Engineer: The target is a resolvase/invertase-type recombinase catalytic domain-containing protein from Pseudomonas.

Target sequence: MATYAYSLIGKNPDNNYCQVCDIGKPDQAFVEKGSYGSVPVLKRPKFLEALKVLRKGDTFTISSLSVLSIDPEPRPGEMLATLRTLQATGAYVVFVQEGWALSSSLGKQFLLTLRALAQLENTVRRIRL

Starting antibody Fv: VH: QVQLQESGPGLVKPSETLSLTCTVSGFDLDDPLWHWVRQAPGKGLEWLGVILGNGQTNYNTPFTSRLTISVDTSKNQFSLKLSSVTAADTAVYYCARKFFNILPHWGQGTLVTVSS VL: EIVLTQSPDFQSVTPKEKVTITCRASQSVSSYLHWYQQKPDQSPKLLIKHASESASGIPSRFSGSGSGTDFTLTINSLEAEDAATYYCQQSYYSTLTFGQGTKLEIK

In silico complex, binder last:
């Protein structure tokens, strides 16, 4: 069982989170440059590196859900895809600032909400055509 | 609603192991950030450590050799063991949940006295 | 390790006065600085989160300000029930740290 961390560092210190997550020093930390905040998470180089090493039973700490959002506005469908990809690894995924795991009751409710919002976005787009 | 309750012996002899349990209701223990904090009489708050729902822990540096935090998800409990105690370990012990960077849920605290 | 230093350690105050308590961090904690009130024989109670946001149910006389390394808790018109010990706590670093406390007593 290995412990990994992911964080995004930018110009605004309020968006930075401590490189050492609550569970102490990880076996490896993946630190993304803040400029990748406008890049889809599943295309970020450090996030992809993390996905290659994550195995079932590992712990993956993410500093905050905000690190997984895409500037300038969050996209529910893209966040849902990112979170489902993390689920598929079998790792125990924790959002340190939010204080809950992706597999928790809160995480399950959050995924359901994202699914509903993504479906709404698709419906609205289709109706306008 | 979240409720946390500490339980365990109030008196422990020097050199023995202090053992406490926090019973949680209103949450599943697969929420990850369950903390122990203590307060010596007349002193400030001291963070001891945290446990995740999967059993992973992080301990405050002075306690890494003596502290064990564990979780029993079947009982919705997490536990503290502090070995080789001295009078300096006399304190009120709190369990608490971290949520959005704050500790909004605390137990009532339990006094543990280390004395012969 | 990060250290939070509060000032003053102790203050005896008259009701209705304005009280200011400071917390200085040895390294920047951004806005991840929180204030708790603890009355005798009680667990700590959250007052201010993220430097300046009031917690639910907290009287408006309590306010917080600051960012980075210097933070202030203000009680604009002290009430007798505000006699307590006040702690700052940082959550920017993993080892959650509390200030040493500031005890307020009523004259």
């Amino acid at each position: 069982m290995a412990t990994y961390a992911y964080s995004l560092i930018g110009k605004n210190p309020d968006n930075n989170y401590c490189q050492v997550c609550d569970i102490g020093k990880p076996d490896q930390a993946f630190v993304e440059k803040g400029s990748y905040g406008s890049v889809p998470v599943l295309k970020r180089p450090k996030f992809l590196e993390a996905l290659k090493v994550l195995r079932k039973g590992d712990t993956f700490t993410i500093s905050s859900l905000s690190v997984l959002s895409i500037d300038p506005e969050p996209r529910p469908g893209e966040m849902l895809a990112t979170l489902r990809t993390l689920q598929a690894t079998g790792a125990y995924v924790v959002f340190v600032q939010e204080g809950w795991a992706l597999s928790s009751s809160l995480g399950k409710q959050f995924l359901l909400t994202l699914r509903a919002l993504a479906q709404l976005e698709n419906t609205v787009r289709r109706i306008r055509l | 609603q979240v409720q946390l309750q500490e339980s365990g012996p109030g008196l422990v002899k020097p050199s023995e192991t202090l053992s406490l349990t926090c019973t949680v209701s209103g949450f599943d223990l697969d929420d990850p950030l369950w903390h122990w904090v203590r307060q010596a009489p007349g002193k400030g708050l001291e963070w001891l450590g945290v446990i995740l729902g999967n059993g992973q822990t992080n301990y405050n540096t002075p306690f890494t050799s003596r502290l064990t935090i564990s979780v029993d998800t079947s009982k919705n409990q997490f536990s503290l063991k502090l070995s080789s105690v001295t009078a300096a370990d006399t304190a009120v012990y709190y369990c608490a949940r971290k949520f959005f960077n704050i500790l909004p849920h605390w137990g009532q605290g339990t006094l543990v006295t280390v004395s012969s | 390790e990060i250290v939070l230093t509060q000032s003053p350690d102790f203050q005896s105050v008259t009701p209705k006065e304005k009280v200011t308590i400071t917390c200085r961090a040895s390294q920047s904690v951004s806005s991840y600085l929180h204030w708790y009130q603890q009355k005798p024989d009680q667990s700590p109670k959250l007052l201010i989160k993220h430097a300046s946001e009031s917690a639910s149910g907290i009287p408006s006389r309590f306010s917080g300000s600051g960012s980075g390394t210097d933070f202030t808790l203000t009680i604009n018109s002290l009430e007798a029930e505000d006699a307590a010990t006040y702690y700052c706590q940082q959550s920017y670093y993993s080892t959650l740290t509390f200030g040493q406390g500031t005890k307020l007593e009523i004259k």

Every structure and binding outcome here is predicted, and none is measured.

Rate the first trial, H:D30→S/H:N58→A/L:Y92→F/L:S94→L, with heavy (H:) and light (L:) chains each numbered sequentially: helps, hurts, or neutral?

Analyst: It hurts predicted binding. H:N58 hydrogen-bonds to the backbone of target D22 and lies against D22, I23 and G24, whereas alanine only grazes G24. L:F92 and L:L94 shift to other partners, H:S30 loses contact with target S104, and the salt bridge from H:K98 to target D22 disappears. No single substitution can take the blame.

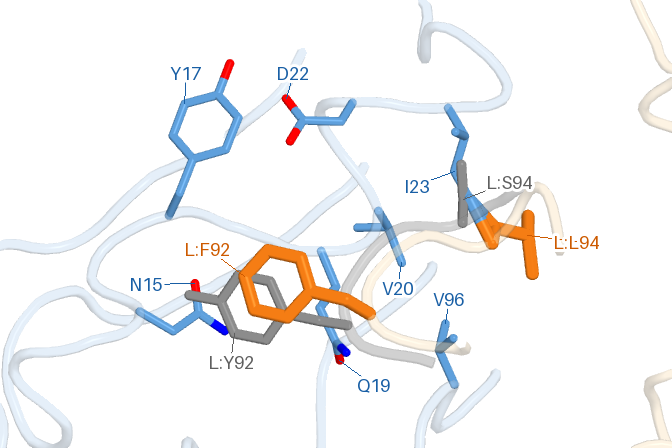
L:Y92→F/L:S94→L near target N15, Q19, I23 and V96, with old side chains gray, new ones orange and target residues blue. Dashes in these pictures mark polar contacts in a single prediction; the text goes by what most predictions agree on, which may be fewer bonds.

Engineer: Is binding preserved in the H:N58→R/H:K98→D/L:S30→D/L:S91→L variant?

Analyst: No, it's predicted to be greatly reduced, and no reliable pose emerges. In the parent, H:K98 pairs with target D22 and L:S30 hydrogen-bonds to target D14. Aspartates at both positions would face like charges, so repulsion is a plausible contributor.

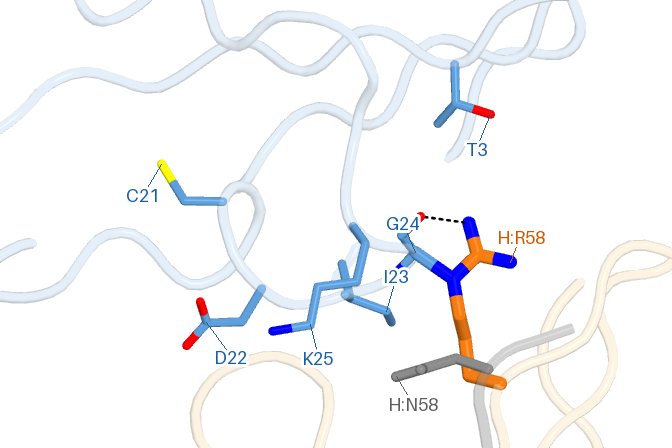
H:N58→R beside target D22, I23 and G24.

Engineer: If we introduce H:P32→E, should we expect the binder to improve?

Analyst: No, expect a steep decline. This CDR-H1 proline nestles against target V94, G99, W100 and A101. The variant cannot be placed with confidence, perhaps because that largely nonpolar patch offers nothing to compensate a buried charge.

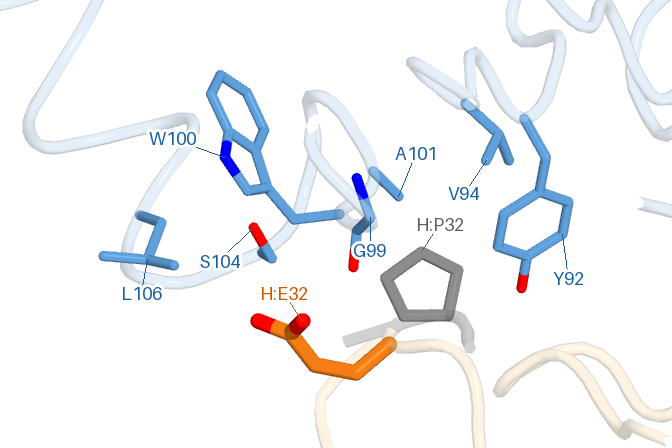
H:P32→E beside target V94, G99, W100 and A101.

Engineer: What happens to binding if we go with H:K98→Y?

Analyst: Nothing really; it's predicted to be roughly unchanged. This CDR-H3 position trades its salt bridge with target D22 for contact with G99, while L:S94 gains a hydrogen bond to the D22 backbone. The gains may offset the loss, and the parent stays.

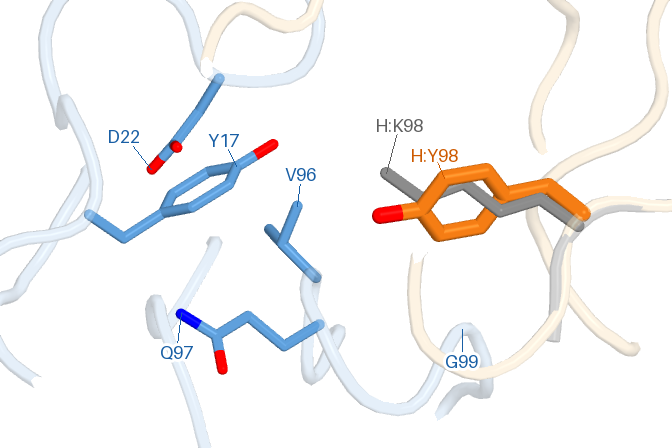
H:K98→Y with target D22 and G99.

Engineer: Rate L:S94→N: helps, hurts, or neutral?

Analyst: Neutral, by prediction. The CDR-L3 serine touches target C21 and D22, and asparagine keeps only C21. That suggests the D22 contact contributes little here. The starting design remains the parent.

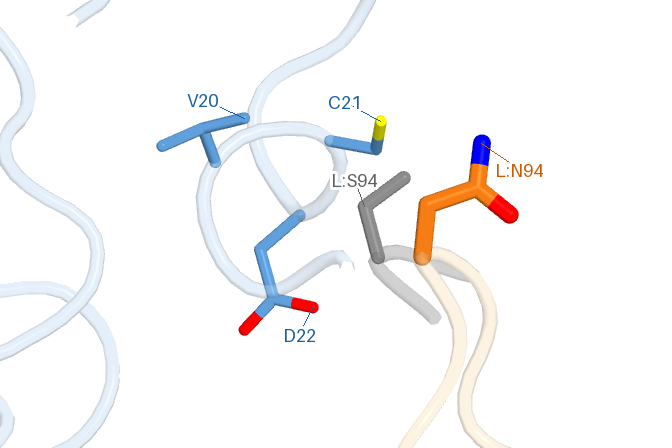
L:S94→N near target V20, C21 and D22.

Engineer: Is binding preserved with H:L33→F?

Analyst: Preserved and improved in the prediction, so this becomes the parent. Phenylalanine keeps leucine's contacts with target D22, V96 and G99 and also reaches V94, probably covering the hydrophobic patch more fully. Nearby, H:D31 gains contact with target W100 and a hydrogen bond to the A101 backbone.

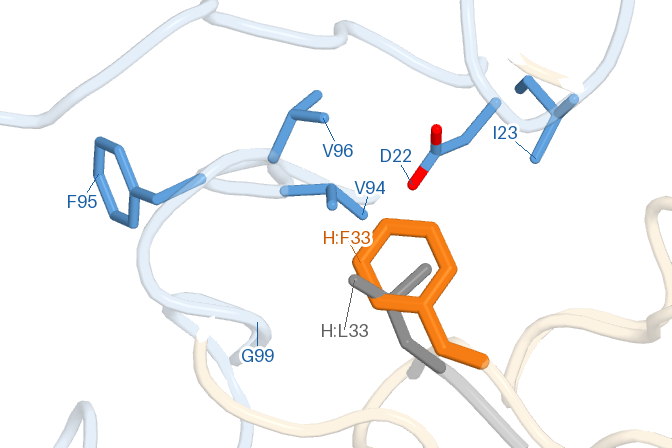
H:L33→F with target D22, V94, V96 and G99.

Engineer: If we introduce H:K98→Y on this parent, should we expect improvement?

Analyst: No, expect a decline. Tyrosine again gives up the salt bridge to target D22, now touching G99 and bonding to the V96 backbone. L:S30 and L:Y32 also lose their hold on target D14. The same substitution is neutral alongside H:L33, so the rings of H:F33 and H:Y98 may compete for space around target G99.

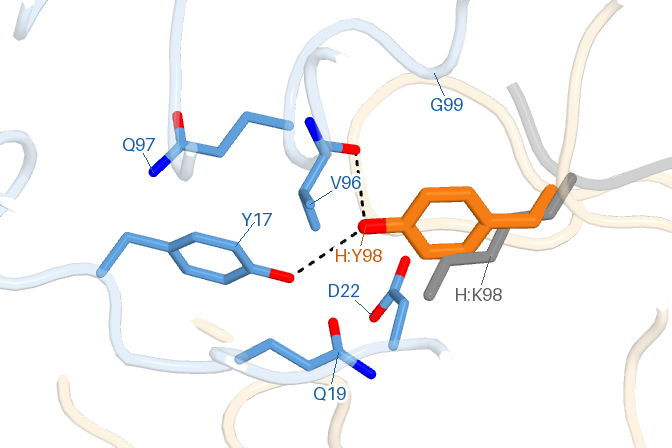
H:K98→Y near target D22, V96 and G99.

Engineer: What happens to binding with H:D31→V?

Analyst: Modelled binding gets weaker. Valine still touches target W100 but cannot make aspartate's hydrogen bonds to S104 and the A101 backbone. H:F99 also loses target L106, and L:Y32 its bond to Q97. In this version of CDR-H1, the polar contacts seem worth more than extra hydrophobic surface.

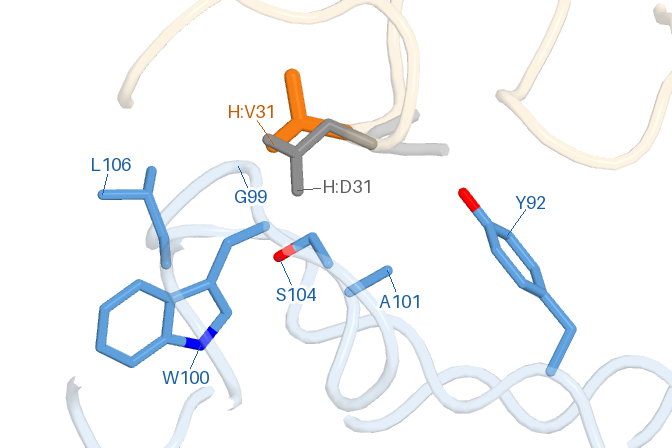
H:D31→V beside target W100, A101 and S104.

Engineer: Rate H:P32→V: helps, hurts, or neutral?

Analyst: It's predicted to hurt. Valine touches the same target residues as proline, so its own contacts don't explain the result. Its neighbours suffer: H:D28 loses its bond to target S105, H:D30 its backbone bond to Y92, and H:D31 its contact with W100. The branched side chain may alter how the loop sits.

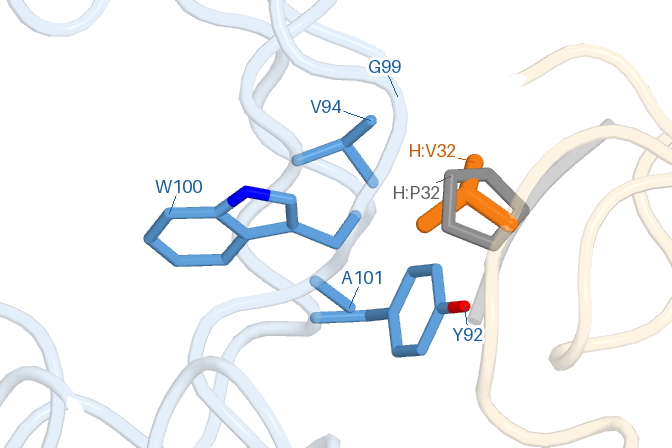
H:P32→V with target Y92, V94, G99 and W100.

Engineer: Is binding preserved in the H:P32→L/H:F33→M/H:R97→H/L:Y93→D variant?

Analyst: No, computed binding is sharply reduced. H:L32 only brushes the target, and H:M33 misses target V94 and V96. H:H97 lacks arginine's hydrogen bond to the target G99 backbone, and L:D93 lacks tyrosine's contact with V20. Loosening the central hydrophobic patch probably matters, though these substitutions aren't tested separately.

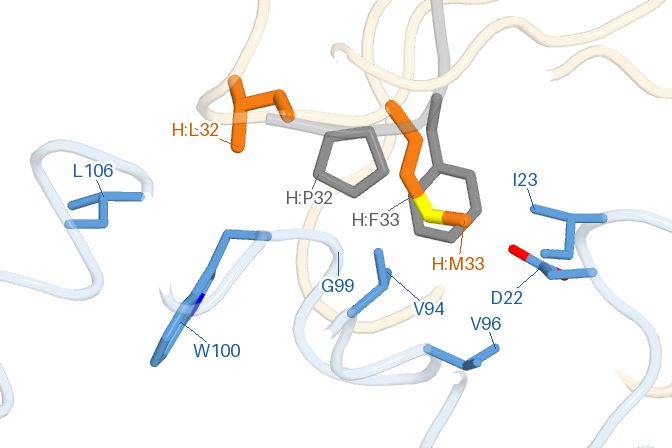
H:P32→L/H:F33→M near target V94, V96, G99 and W100.

Engineer: If we introduce H:P32→G/H:F33→L/H:K98→Y, should we expect the binder to improve?

Analyst: Yes, improvement is expected, and all three carry forward. H:G32 replaces proline's packing with a backbone-to-backbone hydrogen bond to target G99, and H:D30 gains another with A101. H:L33 and H:Y98 both rest on target G99, giving up phenylalanine's wider reach and lysine's salt bridge.

This design differs from the earlier, neutral H:K98→Y variant only by the glycine, which points to that substitution. Glycine has the backbone NH that proline lacks, and having no side chain may let the two backbones draw close.

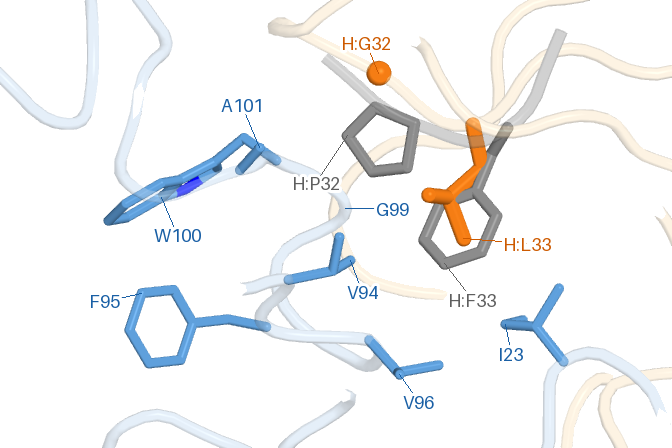
H:P32→G/H:F33→L beside target V94, G99, W100 and A101.

Engineer: What happens if we go with H:D31→V/H:G53→A/H:N54→R/H:Q56→P?

Analyst: Predicted binding improves, making this the parent. H:V31 exchanges hydrogen bonds to target S104 and S105 for contact with L106, while H:D28 takes up bonding to S105. In CDR-H2, bonds to target Y92, T59 and T3 go: H:A53 skims Y92, H:R54 keeps contact with it, and H:P56 rests on T59.

Nonpolar packing may outweigh the lost bonds, but the credit belongs to the group. H:D31→V hurts on its own beside H:P32, so either the glycine-containing loop suits it better or the other substitutions cover its cost.

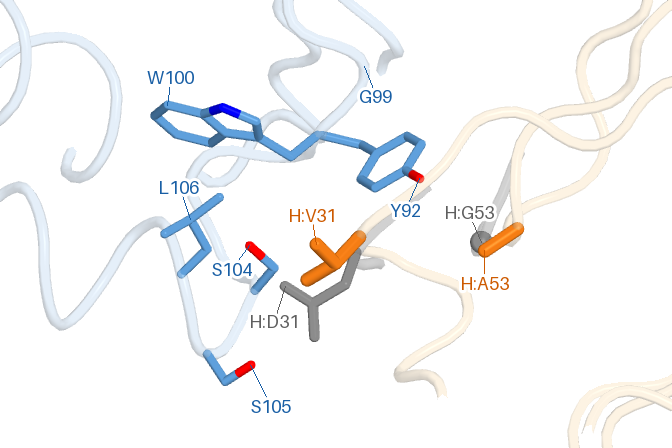
H:D31→V/H:G53→A with target Y92, S104, S105 and L106.

Engineer: Rate H:L52→W/H:P56→F/L:S28→N/L:S94→N: helps, hurts, or neutral?

Analyst: It hurts badly in the prediction. H:L52 lies against target I23, Y92 and V94; tryptophan keeps I23 and reaches T61 but loses the other two. H:F56 still meets target T59, position L:28 makes no lasting contact either way, and L:N94 touches target Q19 and D22 without serine's hydrogen bond. H:D28 loses both bonds to target S105. Extra bulk in CDR-H2 is a plausible cause, though it isn't isolated.

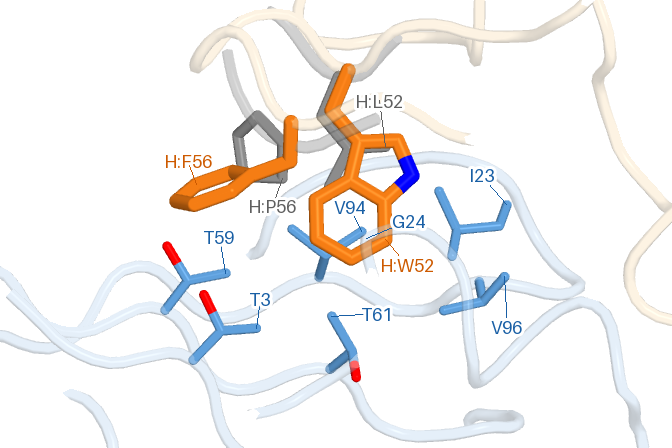
H:L52→W/H:P56→F near target I23, T59, T61 and V94.

Engineer: Is binding preserved with H:A53→Y?

Analyst: No, it's predicted to fall steeply. Like alanine, tyrosine hardly meets target Y92, so the ring adds no useful contact. Meanwhile H:D28 loses its bonds to target S105 and H:D30 its bond to Y92. A large residue here may displace the neighbouring CDR-H1.

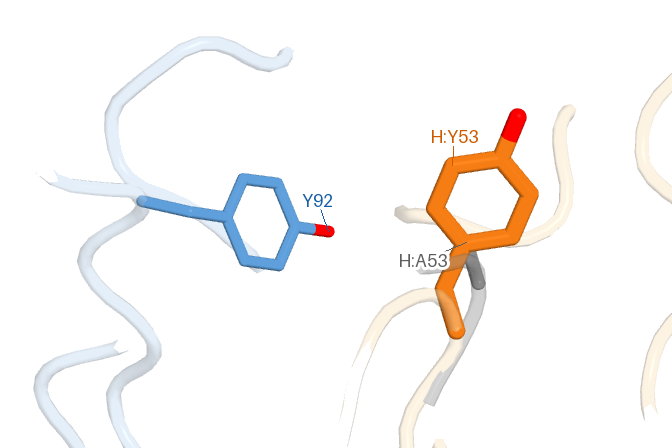
H:A53→Y beside target Y92.

Engineer: If we introduce H:V31→D/H:L33→F/H:R54→N/H:P56→Q, should we expect improvement?

Analyst: No, expect a decline. H:D31 swaps packing for hydrogen bonds to target S104, S105 and L106, H:F33 regains V94 and V96, H:N54 bonds to T59, and H:Q56 moves from T59 to I23. Yet H:D28 loses target S105, and H:D30 no longer packs against A101. Those losses may outweigh the gains, and the trial also repeats the previously unfavorable pairing of H:F33 with H:Y98.

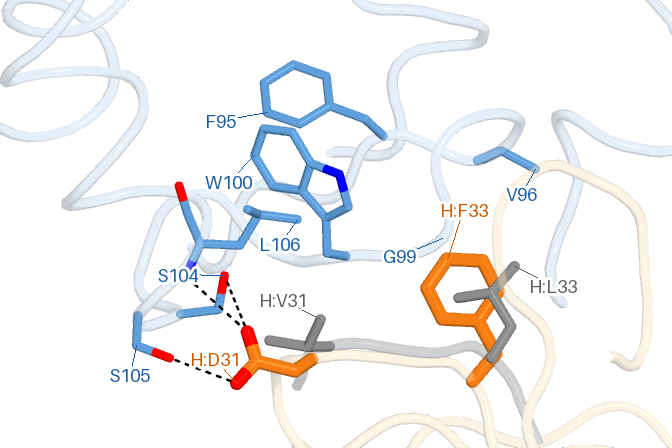
H:V31→D/H:L33→F with target V96, G99, S104, S105 and L106.

Engineer: What happens to binding with H:G32→W?

Analyst: It's predicted to get much weaker, with no dependable pose to inspect. Glycine bonds directly to the backbone of target G99, and such a close approach probably leaves no room for an indole ring.

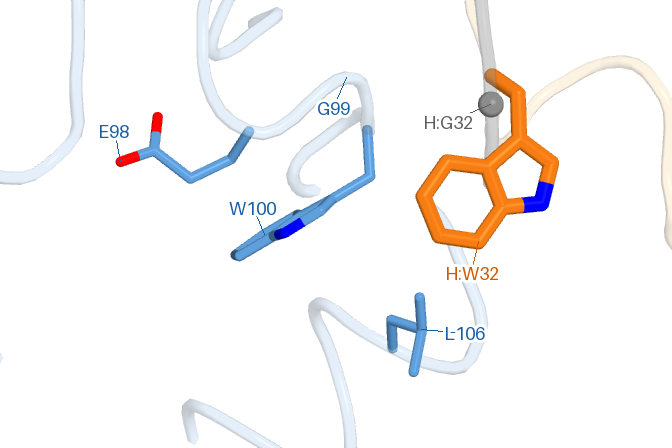
H:G32→W near target E98, G99, W100 and L106.

Engineer: Rate L:Y93→N: helps, hurts, or neutral?

Analyst: Neutral, as modelled, so the parent stays. The tyrosine has no consistent target contact in this parent, and asparagine only grazes target Y17 and C18. The position appears peripheral.

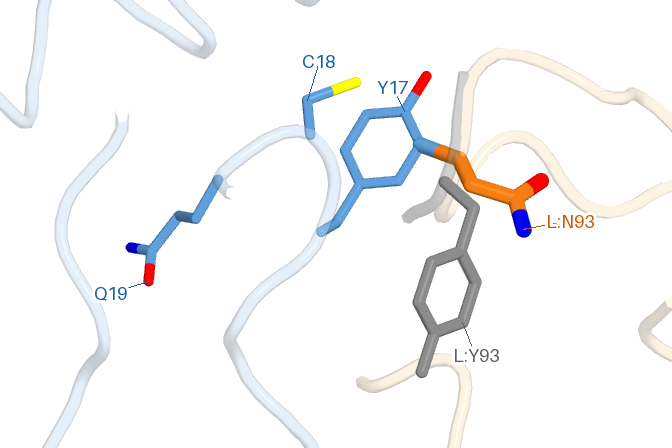
L:Y93→N beside target Y17, C18 and Q19.

Engineer: Which design comes out best overall?

Analyst: The one carrying H:D31→V/H:P32→G/H:G53→A/H:N54→R/H:Q56→P/H:K98→Y. It is predicted to bind far better than the start, with a confidently modelled interface.

Its sequence: VH: QVQLQESGPGLVKPSETLSLTCTVSGFDLDVGLWHWVRQAPGKGLEWLGVILARGPTNYNTPFTSRLTISVDTSKNQFSLKLSSVTAADTAVYYCARYFFNILPHWGQGTLVTVSS VL: EIVLTQSPDFQSVTPKEKVTITCRASQSVSSYLHWYQQKPDQSPKLLIKHASESASGIPSRFSGSGSGTDFTLTINSLEAEDAATYYCQQSYYSTLTFGQGTKLEIK

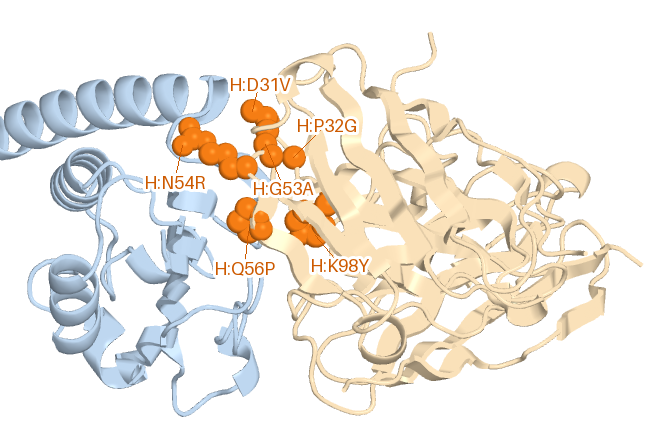
The whole final complex, with the target pale blue, the binder pale orange and side chains that differ from the start as orange spheres.

Engineer: What does this target want from a binder?

Analyst: The predictions favor backbone pairing along target Q97 to A101, supplied by H:D30, H:G32, H:F100 and H:N101. Glycine is the preferred residue at H:32, where valine does worse than proline, and glutamate and tryptophan fare very poorly. Beside that stretch, they favor a hydrogen-bonding aspartate at H:28 for target S105, although one improvement comes despite losing that bond.

Around this core, the best model places hydrophobic side chains on hydrophobic target residues: H:V31 on L106, H:F99 on W100 and L106, and H:L52 on I23, Y92 and V94. Polar H:N58 and L:S94 bond to target D22, while L:S30 and L:Y92 hold the edge at D14, N16 and Y17. Positions H:33 and H:98 are best chosen together, with phenylalanine accompanying lysine or leucine accompanying tyrosine.

The predictions argue against bulk at H:32 or H:53 and against combining H:F33 with H:Y98. More tentatively, because the evidence comes from grouped substitutions, they also disfavor large aromatics at H:52 and H:56 and acidic residues facing target D14 or D22.